Tuning a nanobody against a DinB-like protein

The target is a DinB-like domain-containing protein from Spirosoma rhododendri. The site combines a proline-rich stretch near the N-terminus with a helix that mixes greasy, polar and charged side chains. A binder must cover the nonpolar surface without stranding polar groups away from water. Structures and binding effects here are all computed estimates, and confirming them would take experiments.

Target sequence: MDPLRHPIGTWQPQESYTLADIKQLVDQIRTLPDVYALVLADATPNDLQKQYRPGSWTVRQLIHHVADIHMLHFMRLKNALVNPGTPGILVDMDGWAALNEAQNAPVTDSLTMLKGIHQRIAFLAGSLQPEDLAVSYYHPIRQRDLTIPQALSMTVWHGEHHLAHIRLAMQSA

Starting nanobody: EVQLVESGGGLVQAGGSLRLSCVASGITLKNAIVAWYRQPPGNERDWVATILGNIIFYADSVKGRFTVSRDNAKNTLYLQMNSLEPEDTATYYCWDFPGQIWGQGTLVTVSS

Predicted complex (target, then binder):
Amino acid sequence: MDPLRHPIGTWQPQESYTLADIKQLVDQIRTLPDVYALVLADATPNDLQKQYRPGSWTVRQLIHHVADIHMLHFMRLKNALVNPGTPGILVDMDGWAALNEAQNAPVTDSLTMLKGIHQRIAFLAGSLQPEDLAVSYYHPIRQRDLTIPQALSMTVWHGEHHLAHIRLAMQSA
Amino acid sequence: EVQLVESGGGLVQAGGSLRLSCVASGITLKNAIVAWYRQPPGNERDWVATILGNIIFYADSVKGRFTVSRDNAKNTLYLQMNSLEPEDTATYYCWDFPGQIWGQGTLVTVSS
């Protein structure tokens, strides 16, 4: 257990989700980009270079990572609905974060991207039929199937997880 | 230097309630990022809850039963524990993320 790596604990999906649970997840997904924008609104260039622990990604890398991974989450959701049971797409997250683009691109680009992706995810999730809720894909790293509601909960957790990292980094000297 | 002192632990019967306190010095809790952890006898420390500004996150095992609150005037963090179960028996610690410091812990024993 490492508080700095998992400041809000690990992702713990429910075994099943009610319609009310799904509505709550959709609301969280819809609003999360605005929370990121608010937290970063006062960030100085020096703030964007801060880390939440020695050797971690910077604030700048974190927001680019969140936008990238939530784009991937959106693609996994769509592919699961069209081709159920196939393995989810994997990426080299450390390799992506090491790119010059991830280390230097404007954070506003990823804030804009995140807003658009989350609006698309929220629309997709809000239009699901009851039979879609049991649809799943295989997550090779987690070595398990994820249903559509479980995958949505992973997006919410991941966004809040890295928001916590950003808040921790912003409080460092 | 940052110091965290937990108190309020004790023996309580299953179904009962208890409120723990974490008094901070050397930091101002109003803007702090702090957490509650617990260590059951013979086990590793488990995450319980984290306060990030105005947002509070809870472990699934305590959701709906435990509530975190803060009194800025007293620079104190609280953990209200309701509907206690024997599995909640542990030494409870607060943790300050910026200072990377643990409190001394307060023992909670829940009898069946």
């Amino acid at each position: 257990m490492d508080p700095l790596r998992h400041p809000i604990g690990t992702w713990q999906p429910q075994e099943s989700y009610t319609l009310a649970d799904i509505k709550q997840l959709v609301d969280q997904i819809r609003t999360l980009p605005d929370v990121y924008a608010l937290v970063l609104a006062d960030a100085t260039p020096n703030d964007l270079q801060k880390q939440y622990r020695p050797g971690s990604w910077t604030v700048r890398q974190l927001i680019h990572h969140v936008a990238d991974i939530h784009m991937l989450h959106f693609m996994r959701l769509k592919n699961a609905l069209v081709n159920p049971g196939t393995p989810g797409i994997l990426v080299d997250m450390d390799g992506w974060a090491a790119l010059n683009e991830a280390q230097n691109a404007p954070v506003t680009d990823s804030l804009t991207m995140l807003k658009g992706i989350h609006q698309r995810i929220a629309f997709l999730a809000g239009s699901l039929q009851p039979e879609d809720l049991a649809v799943s894909y295989y997550h090779p790293i987690r070595q398990r199937d994820l249903t559509i509601p479980q995958a949505l909960s992973m997006t919410v957790w991941h966004g809040e997880h890295h928001l916590a990292h950003i808040r921790l980094a912003m409080q460092s000297a | 230097e940052v110091q965290l002192v937990e108190s309020g632990g004790g023996l309580v019967q299953a179904g009962g309630s208890l409120r723990l306190s974490c008094v901070a010095s050397g930091i101002t809790l109003k803007n702090a990022i702090v957490a509650w952890y617990r260590q059951p006898p013979g086990n590793e420390r488990d995450w319980v809850a984290t306060i990030l500004g105005n947002i509070i996150f809870y472990a699934d095992s305590v959701k709906g039963r435990f509530t975190v609150s803060r009194d800025n005037a007293k620079n104190t963090l609280y953990l209200q524990m309701n509907s206690l179960e024997p599995e909640d028996t542990a030494t409870y610690y607060c943790w300050d993320f910026p200072g990377q410091i643990w409190g001394q812990g307060t023992l909670v024993t829940v009898s069946s």

Numbering runs sequentially along each chain, not by an antibody scheme. At the start, the binder's Trp95, Phe97 and Trp102 gather around target Pro3, and its Trp47 lies against target Ile8 and Gly9. Binder Ile33, Leu52 and Phe57 meet the target helix running through Glu160 to Gln171. The starting design is the first running best, and each mutant is built on and compared with the running best of the moment.

I55R changes a CDR2 isoleucine that only grazes target Arg167. The variant is a keeper, predicted to bind the target better. Arg55 forms a salt bridge with target Glu160, and binder Asp60 gains a backbone hydrogen bond to target Gln12. A long cationic side chain probably helps by reaching an acid that isoleucine cannot pair with.

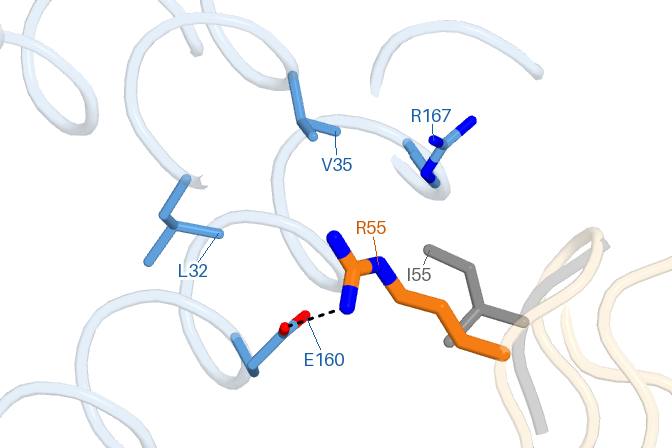
I55R near target Glu160 and Arg167, with the old side chain gray, the new one orange and target residues blue. Here and below, any dashes link polar atoms that lie close in one sampled model; the description keeps to bonds found in a majority of the models.

G53D replaces a CDR2 glycine that has no lasting target contact. The variant shows much better predicted binding and becomes the running best. Asp53 makes a salt bridge with target Arg167, while binder Thr50 now rests against target Ile8. The likely benefit is charge complementarity, since CDR2 now offers opposite charges to both the acid and the base on this helix.

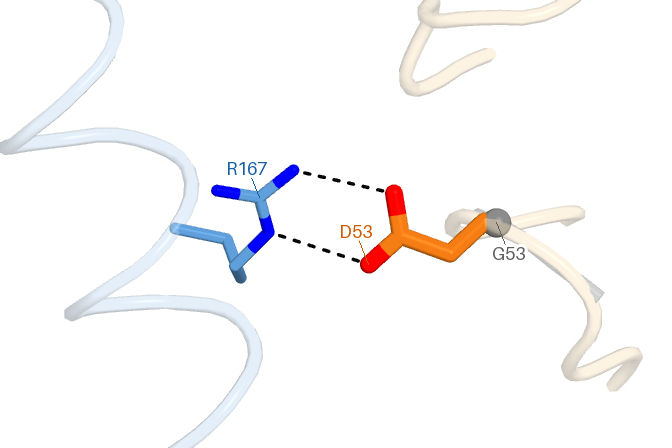
G53D beside target Arg167.

A32N+V34L+F57H alters two CDR1 residues that make no stable contact, along with CDR2 Phe57, which lies against target Ile8 and Glu160. The combination likely leaves complex formation about unaffected in the model, so the running best stands. His57 keeps the same partners, Asn32 brushes target Gln171, and Leu34 stays out of contact. One flat ring seems able to replace another, although opposing effects could be cancelling.

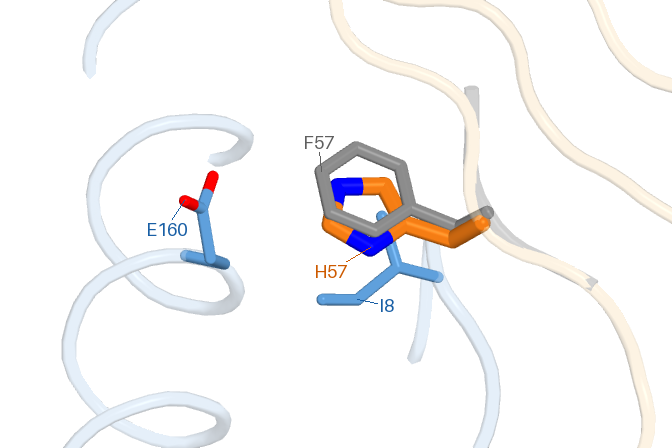
F57H with target Ile8 and Glu160.

N54T+I56L+P98N changes two CDR2 residues without steady target contacts and a CDR3 proline that skims target Gln171. Predicted binding is stronger, and all three substitutions are carried forward. Thr54 and Leu56 remain off the target, and Asn98 only lightly touches target Leu168, Gln171 and Ser172. These contacts do not explain the gain, and no single substitution can take the credit.

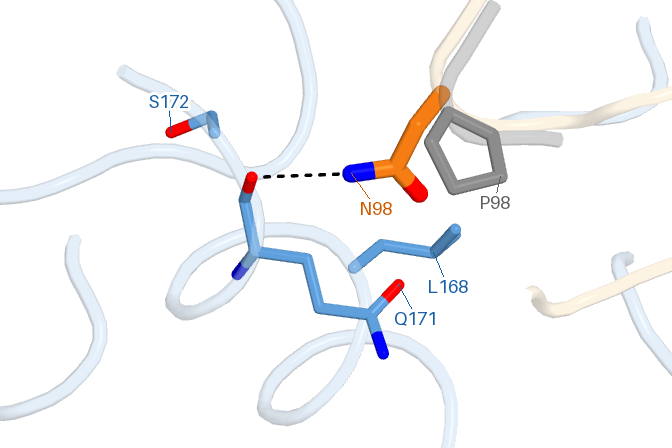
P98N near target Leu168, Gln171 and Ser172.

L52Y+F57M+F97Q replaces Leu52, which sits on target Ala164, Phe57, on target Ile8 and Glu160, and CDR3 Phe97, on target Pro3, Pro7 and Leu168. The variant is dropped, predicted to bind far worse. No reliable bound arrangement emerges. Putting a polar amide into the greasy patch is a plausible cause, but the other substitutions may contribute.

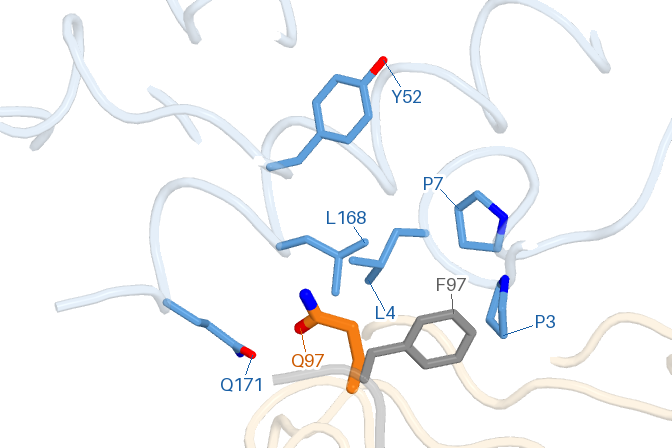
F97Q, laid onto the earlier design's pose, with target Pro3, Pro7 and Leu168.

N31E+F97Y+N98S changes Asn31, whose backbone hydrogen bonds to target Gln171, the same Phe97, and the lightly engaged Asn98. The variant shows poorer predicted binding and is set aside. Glu31 preserves the backbone bond, Tyr97 keeps the packing and adds a hydrogen bond to the backbone of target Pro7, and Ser98 bonds to target Gln171. The contacts alone do not account for the loss. The new bonds may fail to repay the cost of removing polar groups from water.

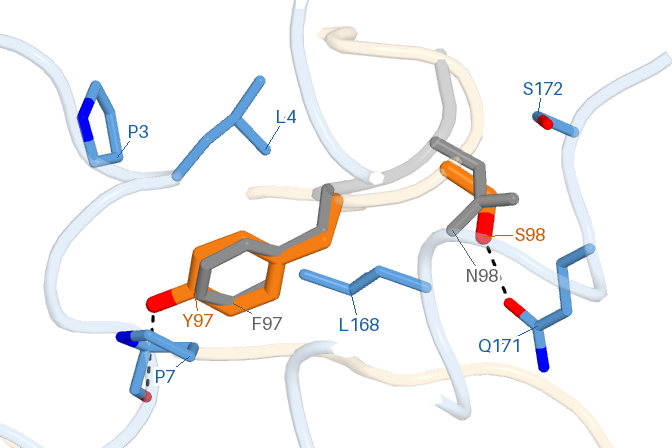
F97Y+N98S among target Pro3, Pro7, Leu168 and Gln171.

F57W enlarges the ring that lies against target Ile8 and Glu160. The model suggests that this strongly disfavors complex formation, and Phe57 stays. Trp57 touches the same residues, so no lost contact explains the result. The indole may be too bulky for a space that accepts phenylalanine and histidine.

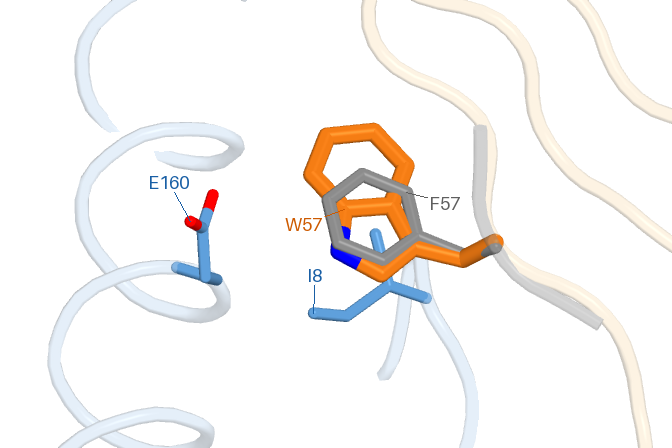
F57W against target Ile8 and Glu160.

D53Y replaces the aspartate paired with target Arg167. Computed binding is much weaker, so the running best is retained. Tyr53 leans on target Arg167 and Gln171 and hydrogen bonds to the latter, but the salt bridge is gone and binder Arg55 loses touch with target Leu163. With G53D, this argues that a negative charge is worth more here than added contact surface.

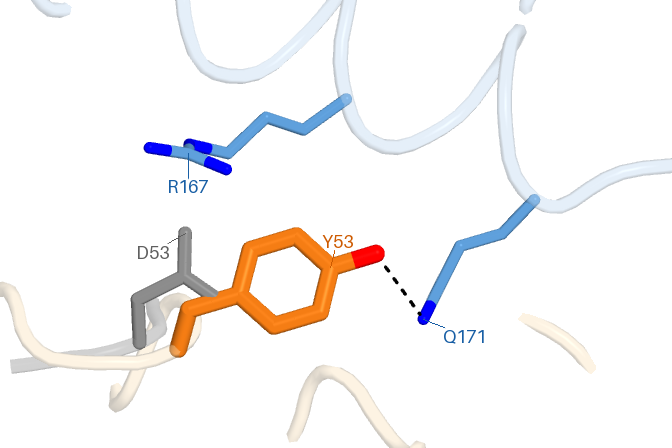
D53Y with target Arg167 and Gln171.

F57K puts a flexible cation in place of the ring on target Ile8 and Glu160. The variant is discarded, expected to bind far worse. The model cannot place it on the target with confidence. Although lysine could in principle pair with that glutamate, binder Arg55 already does so, and lysine probably covers target Ile8 less well than a compact ring.

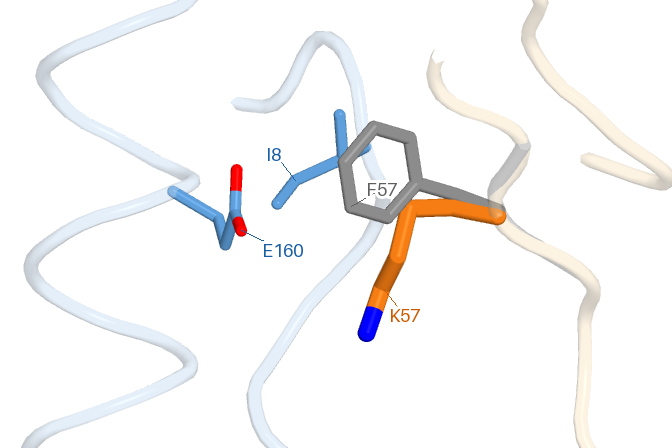
F57K, laid onto the earlier design's pose, near target Ile8 and Glu160.

I33E+L52N+D53S changes CDR1 Ile33, which contacts target Arg167, Leu168 and Gln171, together with Leu52 on target Ala164 and Asp53 at target Arg167. The variant shows much poorer predicted binding and is not kept. Its placement is uncertain. Two nonpolar side chains turn polar as the salt-bridging aspartate disappears, and any of these changes could be responsible.

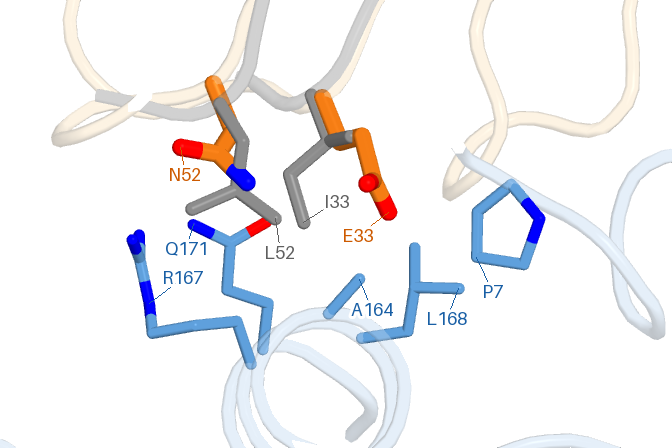
I33E+L52N, laid onto the earlier design's pose, near target Ala164, Arg167 and Leu168.

I33S+T50I+D53S again changes Ile33 and Asp53, this time with CDR2 Thr50, which hydrogen bonds to the backbone of target Pro7 and touches target Ile8. The set is predicted to disfavor complex formation heavily and is left behind. No dependable complex is modelled. Ile50 has no hydroxyl to offer, Ser33 covers less surface and Ser53 has no charge, so several anchors probably weaken together.

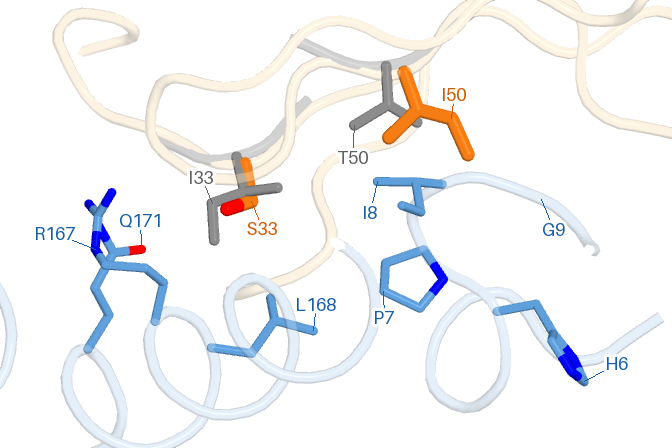
I33S+T50I, laid onto the earlier design's pose, with target Pro7, Ile8, Arg167 and Leu168.

L52M+D53N+N98D changes Leu52 on target Ala164, Asp53 at target Arg167, and Asn98 at the edge of the interface. Predicted binding is far weaker, and the running best holds. Met52 reaches target Leu163 as well as Ala164, Asn53 hardly touches target Arg167, and Asp98 takes over the salt bridge. Binder Asn31 and Ile33 both lose target Gln171, while Arg55 shifts its packing from target Leu163 to Glu160. An acid supplied from CDR3 apparently does not replace one at position 53, though the methionine may share the blame.

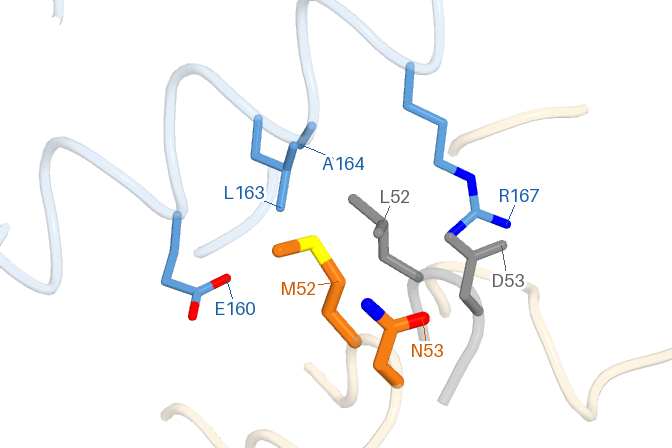
L52M+D53N along target Leu163, Ala164 and Arg167.

R55P+F97W+N98K replaces Arg55, which pairs with target Glu160 and rests on Leu163, plus Phe97 in the greasy patch and its neighbor Asn98. The variant is rejected, predicted to bind far worse. It has no trustworthy bound position. Proline cannot form the salt bridge, tryptophan may crowd the patch, and lysine could repel target Arg167, but these effects cannot be separated.

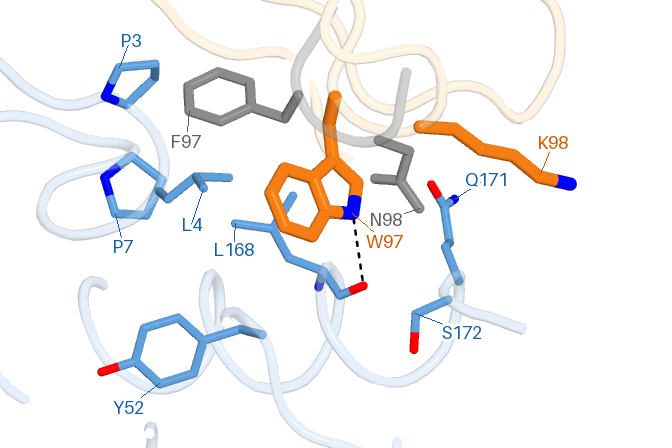
F97W+N98K, laid onto the earlier design's pose, near target Pro3, Pro7, Leu168 and Gln171.

L52F+R55Q+F97L changes Leu52 on target Ala164, Arg55 at target Glu160, and Phe97 on target Pro3, Pro7 and Leu168. The variant shows far poorer computed binding and is not carried forward. The model again finds no convincing complex. Positions 52 and 97 stay hydrophobic, so their altered shapes, the lost charge at 55, or both may be the cause.

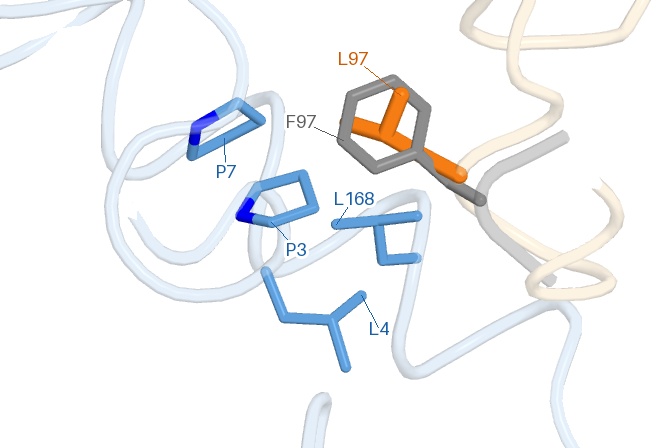
F97L with target Pro3, Leu4, Pro7 and Leu168.

A32N+F57H+G99A changes Ala32 and CDR3 Gly99, neither in steady contact, and Phe57 on target Ile8 and Glu160. The combination likely favors complex formation in the model and becomes the running best. His57 keeps those partners, while Asn32 and Ala99 make no lasting contact. Binder Leu52 gains target Leu163, Arg55 packs against target Glu160, and Asn98 hydrogen bonds to target Gln171, although Ile33 lets go of target Arg167 and Gln171. The loops may settle differently. A32N+F57H was about neutral earlier, but with V34L and on another background, so G99A cannot be singled out.

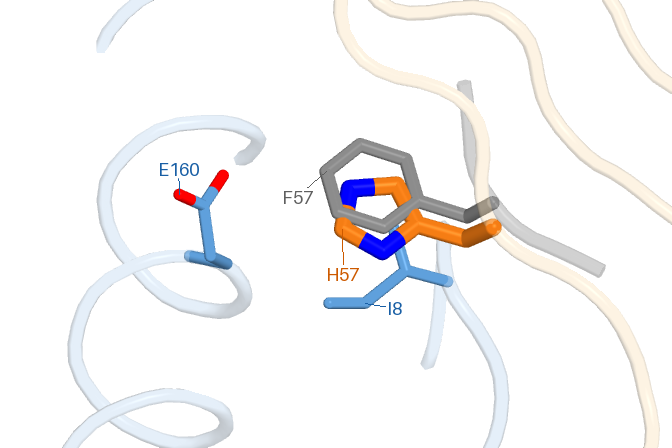
F57H between target Ile8 and Glu160.

This mutant is the best overall, predicted to bind far better than the start. It carries A32N+G53D+N54T+I55R+I56L+F57H+P98N+G99A.

Final nanobody: EVQLVESGGGLVQAGGSLRLSCVASGITLKNNIVAWYRQPPGNERDWVATILDTRLHYADSVKGRFTVSRDNAKNTLYLQMNSLEPEDTATYYCWDFNAQIWGQGTLVTVSS

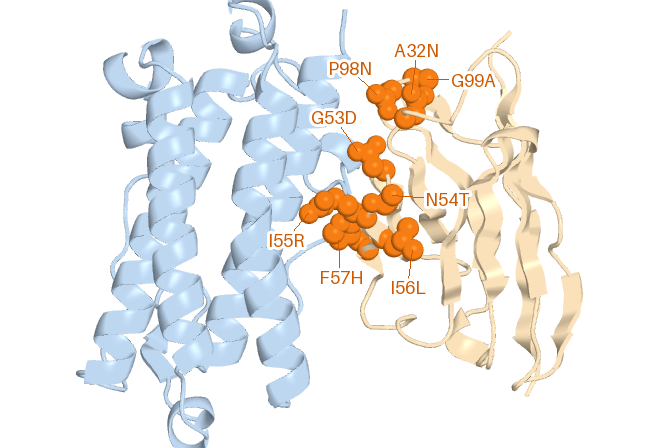
The final complex, with the target pale blue, the binder pale orange and side chains that differ from the start as orange spheres.

The predictions most clearly favor matched charges from CDR2: Asp53 for target Arg167 and Arg55 for target Glu160. They also favor a compact ring, phenylalanine or histidine, at binder position 57 over target Ile8, and they penalize tryptophan or lysine there. Removing the acid from position 53 fares badly in every case tried.

Support for the remaining positions comes from contacts and combined substitutions, so it is less certain. The models favor Phe97 on target Pro3, Leu4, Pro7 and Leu168, aliphatic Ile33 and Leu52 against the helix, and the Thr50 hydroxyl at the backbone of target Pro7. Binder Tyr37, Trp47, Trp95 and Trp102, never varied, cover the target's N-terminal stretch, while Asn31 and Asn98 hydrogen bond to target Gln171. The predictions advise against making the nonpolar anchors polar or bulkier, and against trading a well-placed charge for extra contact.